Side chain changes in an antibody Fv designed against a bacterial mRNA interferase

The target was a bacterial mRNA interferase: MVDYQWGVFWANLDPARGSEQAGVRPVLVVSVEEVNKVLPVLTVLSLTSLKEGRKIYPVEVFLPASETGLPRDSIAMAYQIRSIAKSRLGEKCGAIVSASLREQIRSAVKLYLDL

The starting Fv, with heavy chain (HC) and light chain (LC) each numbered sequentially, was: VH: EVQLVESGGGLVQPGGSLRLSCAASGFTFSSYEMNWVRQAPGKGLEWVGEIRSKNNSYTTHYAESVKGRFTISRDDSKNSLYLQMNSLKTEDTAVYYCARLFPGFDRSRGYIDYDAPWGQGTTVTVSS VL: DIVMTQTPLSLSVTPGQPASISCKSSQSLKQENFGSSLNWVLQKPGQSPQRLIYEVSNRDSGVPDRFSGSGSGTDFTLKISRVEAEDVGVYYCMQLLRPTTFGQGTKLEIK

All structures and binding effects here were predicted by a model, and experiments might show something different.

The starting design served as the first template. LC E55T shortened a CDR-L2 glutamate that grazed target Y57. The candidate ranked lower and was dropped. It had no reliable pose, though threonine may have been too short to reach the tyrosine.

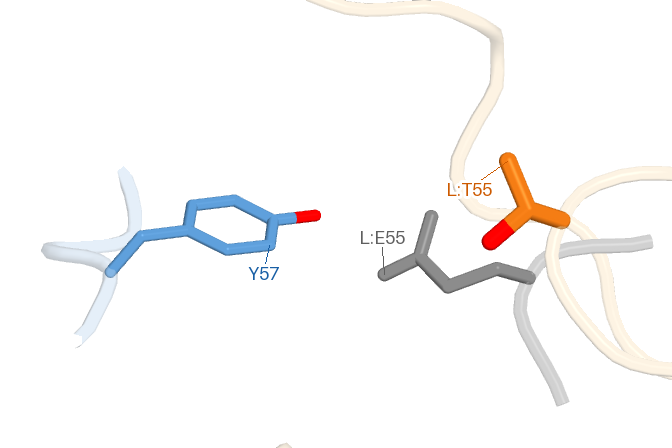
LC E55T is shown by target Y57, with the old side chain gray, the new one orange and the target blue. The close-ups each come from a single predicted structure, whose polar contacts are dashed; the text goes by what most predictions agree on, which may be fewer bonds.

HC F102Q replaced a CDR-H3 ring that rested against target K55, I56 and Y57. Predicted affinity fell sharply, and the model could not place the antibody with confidence. A polar amide was probably a poor substitute for a broad hydrophobic face.

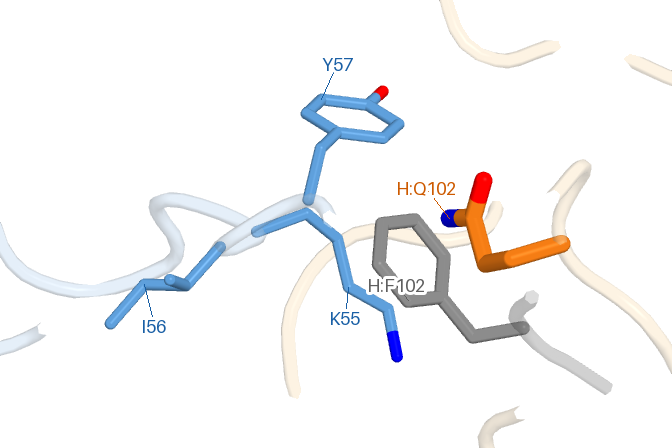
HC F102Q is shown with target K55, I56 and Y57.

HC Y111R changed a CDR-H3 tyrosine in marginal contact with target L111. This candidate ranked far higher and became the template. Arginine touched the same leucine just as lightly, so the contacts did not explain the gain.

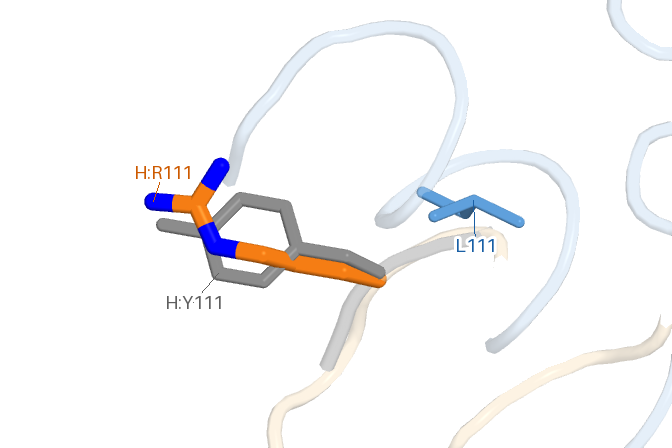
HC Y111R appears beside target L111.

In CDR-H2, HC R52M removed an arginine that hydrogen bonded to the backbone of target R54 while lying near the like charge of target K55. The mutation was predicted to be damaging. Methionine found no lasting contact, and LC R98 lost its salt bridge to target E52 while gaining a backbone bond to target G53. The hydrogen bond from HC R52 apparently outweighed any charge repulsion.

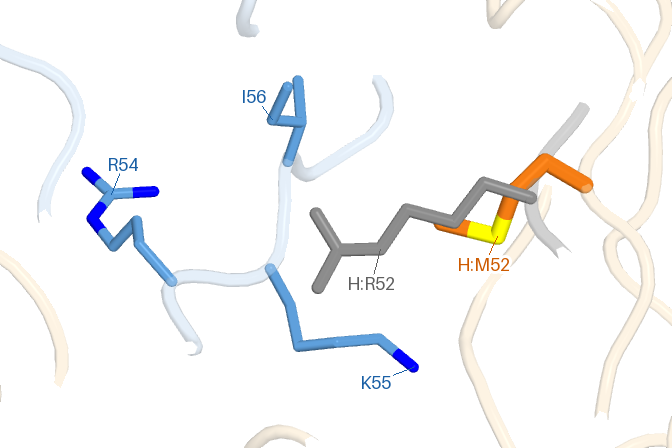
HC R52M is drawn with target R54, K55 and I56.

LC N33G deleted a CDR-L1 side chain that lay against target Y79. It was predicted to be tolerated, and the template stayed unchanged. Glycine only brushed the ring, and the LC R98 salt bridge disappeared, suggesting that neither contact was essential.

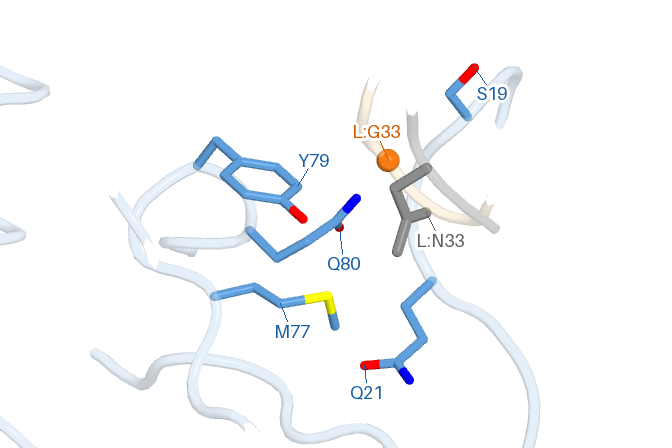
LC N33G is shown near target M77, Y79 and Q80.

HC N56L put leucine in place of a CDR-H2 asparagine touching target I56. By the model, this candidate was less likely to bind. Leucine reached both target I56 and F62, but HC R52 lost its backbone hydrogen bond and HC N55 left target Q104. The added hydrophobic contact may have cost more in neighboring interactions than it supplied.

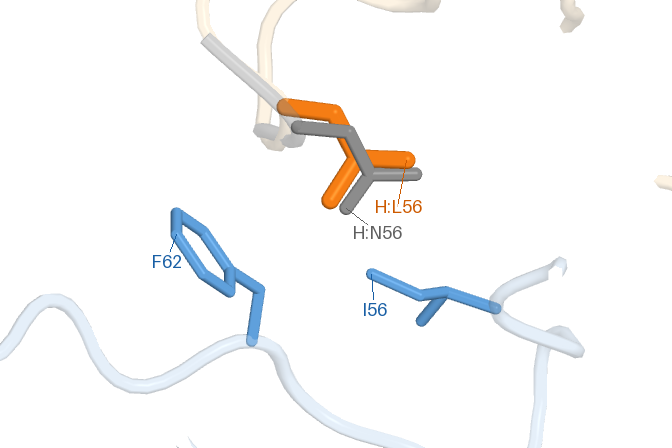
HC N56L appears with target I56 and F62.

The next candidate paired HC F102V, at the ring covering target K55, I56 and Y57, with LC F34Y, at a ring touching target Y57 and Y79. It ranked lower. The new tyrosine kept both partners, whereas valine lost target I56. Nearby contacts shifted too, with HC N35 gaining a hydrogen bond to target K55 and LC Q31 losing one to target Y57. Valine's smaller surface was a plausible cause, but neither mutation was tested alone.

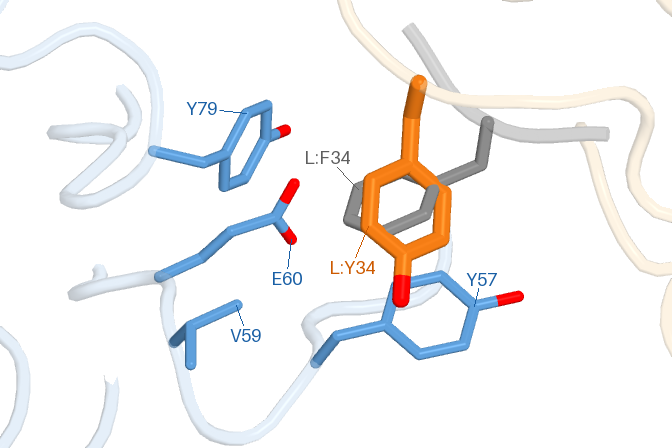
LC F34Y is drawn with target Y57, V59, E60 and Y79.

HC F102R introduced a charge where phenylalanine met target K55, I56 and Y57. It was predicted to impair binding severely, and no dependable pose emerged. Arginine presumably could not reproduce the ring's packing and may also have repelled the lysine.

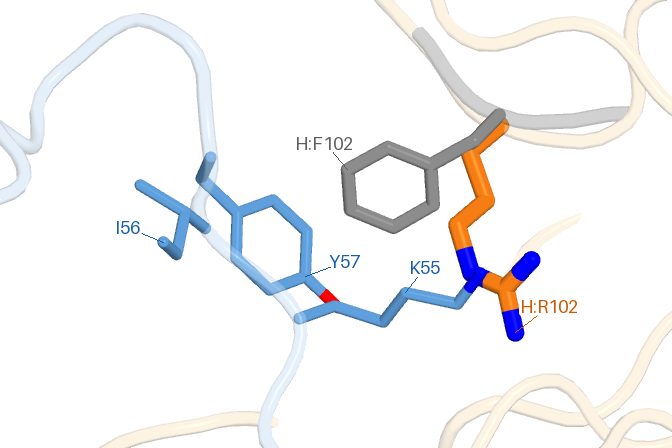
HC F102R is overlaid on the template's pose, with target K55, I56 and Y57.

HC N55R lengthened a CDR-H2 residue that leaned on target Q104. Predicted affinity hardly moved, and the mutation was not kept. Arginine hydrogen bonded to the backbone of target E60, while HC P103 lost contact with target P58 and the LC R98 salt bridge broke. These changes may have balanced out.

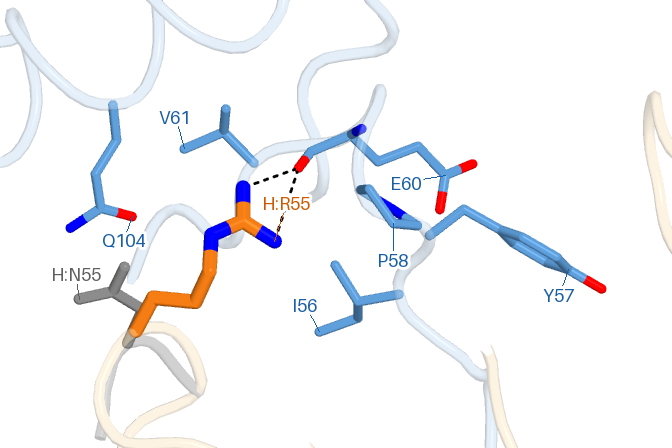
HC N55R is shown near target P58, E60 and Q104.

HC E33K and LC E32H together replaced two glutamates, the first in a salt bridge with target K55 and the second hydrogen bonded to target T48. The candidate ranked far lower and could not be positioned reliably. Setting one lysine against another was probably costly, although the two mutations' effects could not be separated.

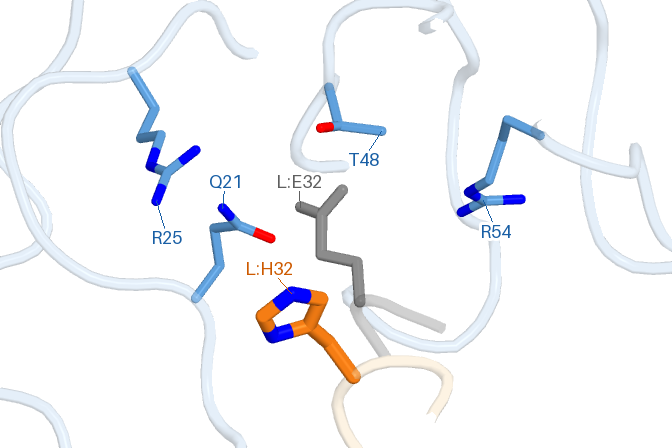
LC E32H is overlaid on the template's pose, with target Q21, R25, T48 and R54.

HC R107K altered a CDR-H3 arginine with no persistent target contact. The ranking was essentially unchanged, so the template stood. Lysine also found no partner, consistent with a conservative swap at a position doing little at the interface.

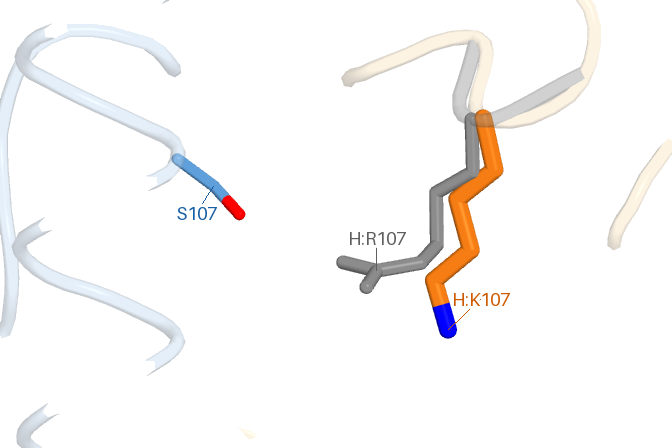
HC R107K appears with target S107.

In CDR-L3, LC R98V replaced an arginine that touched target E52 and G53 and formed a salt bridge with the glutamate. Predicted affinity rose, and this candidate became the template. Valine retained only the target G53 contact, and LC Q31 lost its hydrogen bond to target Y57. The salt bridge again seemed dispensable, but the contacts left the improvement unexplained.

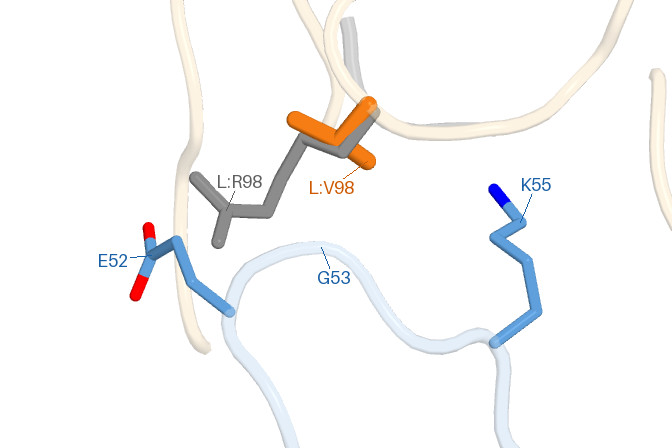
LC R98V is drawn with target E52, G53 and K55.

Another candidate combined HC N56D, at the asparagine against target I56, with HC F102Q, at the ring spanning target K55 to Y57. The pair was predicted to be highly damaging and gave no trustworthy pose. HC F102Q had caused a large drop alone and could account for this one, leaving the aspartate's effect unknown.

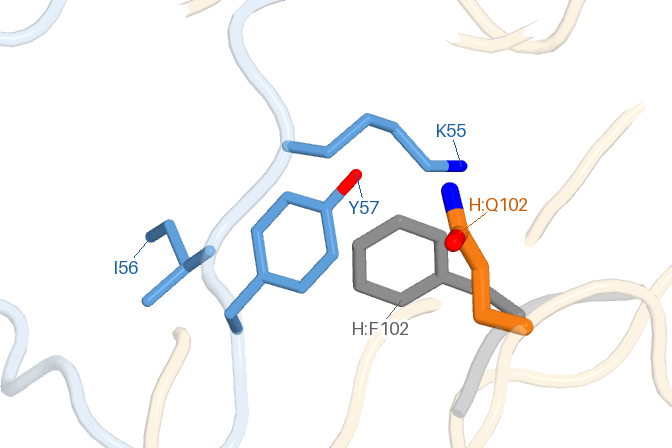
HC F102Q is overlaid on the template's pose, beside target K55, I56 and Y57.

HC R52G removed the side chain that bonded to the target R54 backbone and, in this template, lay along target K55. Predicted affinity fell steeply. Glycine made no stable contact, and HC N55 parted from target Q104. As with methionine, the missing hydrogen bond was a likely cause, and glycine may also have loosened the loop.

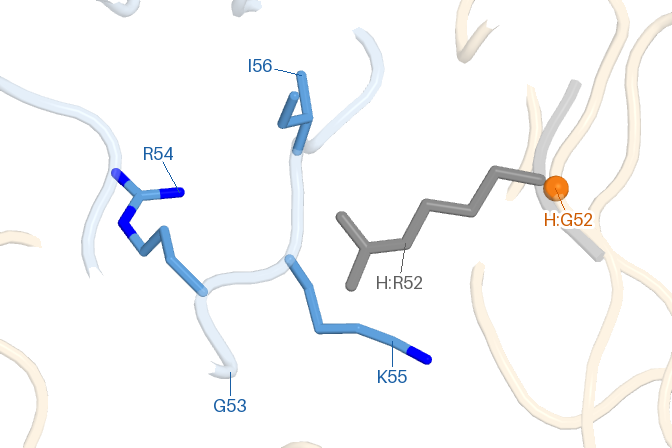
HC R52G is shown with target G53, R54, K55 and I56.

HC N55D placed a negative charge at the residue touching target Q104. It was predicted to be tolerated but was not carried forward. Aspartate kept that contact, LC Q31 regained its bond to target Y57, and LC E32 formed a salt bridge with target R25. Having accepted either charge, HC position 55 appeared permissive.

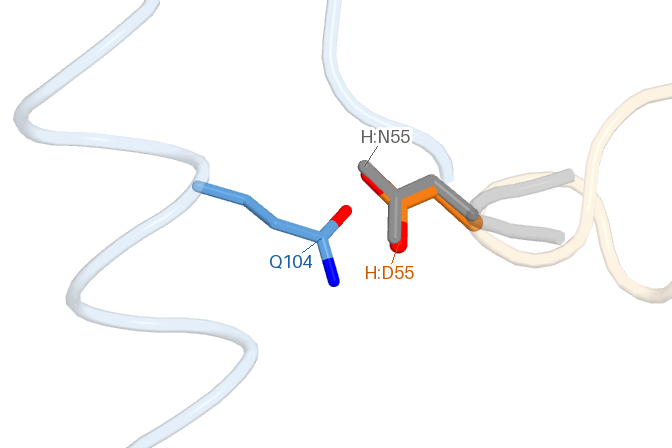
HC N55D appears beside target Q104.

HC N56I and HC S57R changed adjacent CDR-H2 residues, the asparagine resting on target I56 and the serine skimming target F62. The combination was predicted to be advantageous and became the template. Isoleucine contacted target I56 and F62, while arginine lay against target F62 and formed a salt bridge with target E67. The LC Q31 bond to target Y57 also returned. Unlike the earlier leucine, this pair added packing without disturbing HC R52, which may explain the difference, though neither mutation could be credited alone.

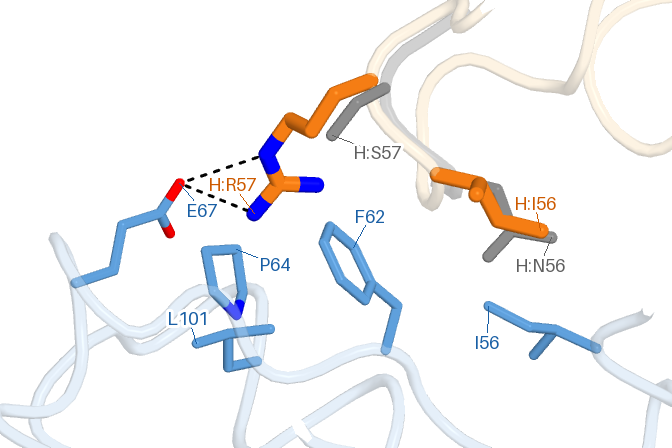
HC N56I and HC S57R are drawn with target I56, F62, P64, E67 and L101.

HC G110S and LC V98Y enlarged a glycine that brushed target L111 and a valine that sat against target G53. This candidate ranked about level with the template and was not adopted. Both new residues kept the old contacts, suggesting room for extra bulk but little use for it.

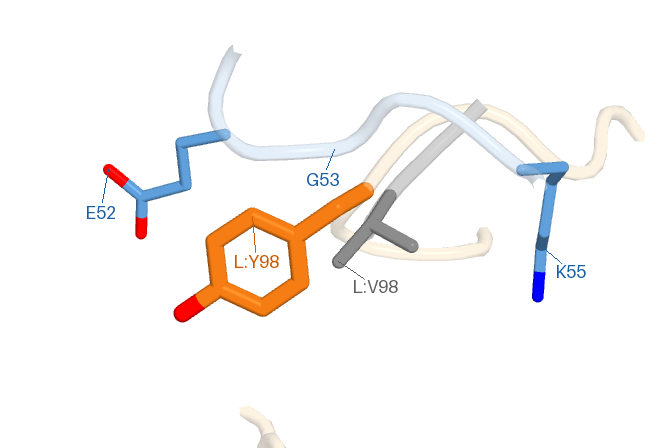
LC V98Y is shown with target E52, G53 and K55.

The best design carried HC Y111R, HC N56I, HC S57R and LC R98V, had a confidently predicted interface, and ranked far higher than the start: VH: EVQLVESGGGLVQPGGSLRLSCAASGFTFSSYEMNWVRQAPGKGLEWVGEIRSKNIRYTTHYAESVKGRFTISRDDSKNSLYLQMNSLKTEDTAVYYCARLFPGFDRSRGRIDYDAPWGQGTTVTVSS VL: DIVMTQTPLSLSVTPGQPASISCKSSQSLKQENFGSSLNWVLQKPGQSPQRLIYEVSNRDSGVPDRFSGSGSGTDFTLKISRVEAEDVGVYYCMQLLVPTTFGQGTKLEIK

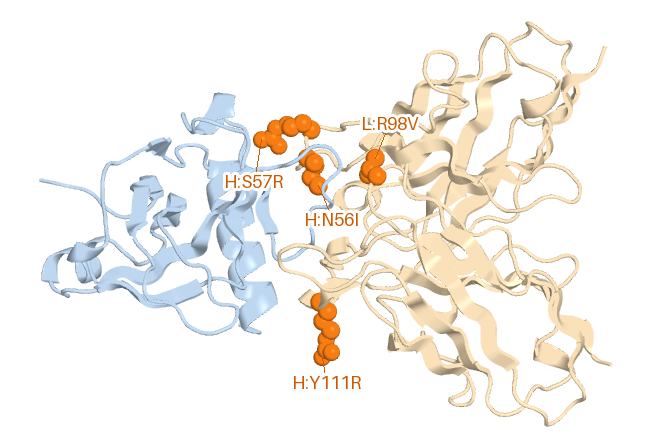
The final complex is shown with the target pale blue, the binder pale orange and the side chains differing from the start as orange spheres.

The predictions favored a binder centered on the target loop from R54 to P58. Glutamates at HC 33 and 50 paired with target K55, arginine at HC 52 bonded to the loop's backbone, and phenylalanine at HC 102 covered target K55 to Y57. Around this core, LC F34 met target Y57 and Y79, LC E55 hydrogen bonded to target Y57, and the hydrophobic HC F105 and I112, never varied, lay against target L111.

The model also preferred isoleucine and arginine together at HC 56 and 57, facing target F62 and E67. For less clear reasons, it favored arginine over tyrosine at HC 111 and valine over arginine at LC 98. HC 55, HC 107 and LC 33 accepted the mutations tried. The predictions argued against giving up the HC F102 ring or the HC R52 arginine, shortening LC E55, placing leucine alone at HC 56 and, less certainly, reversing the charge of HC E33.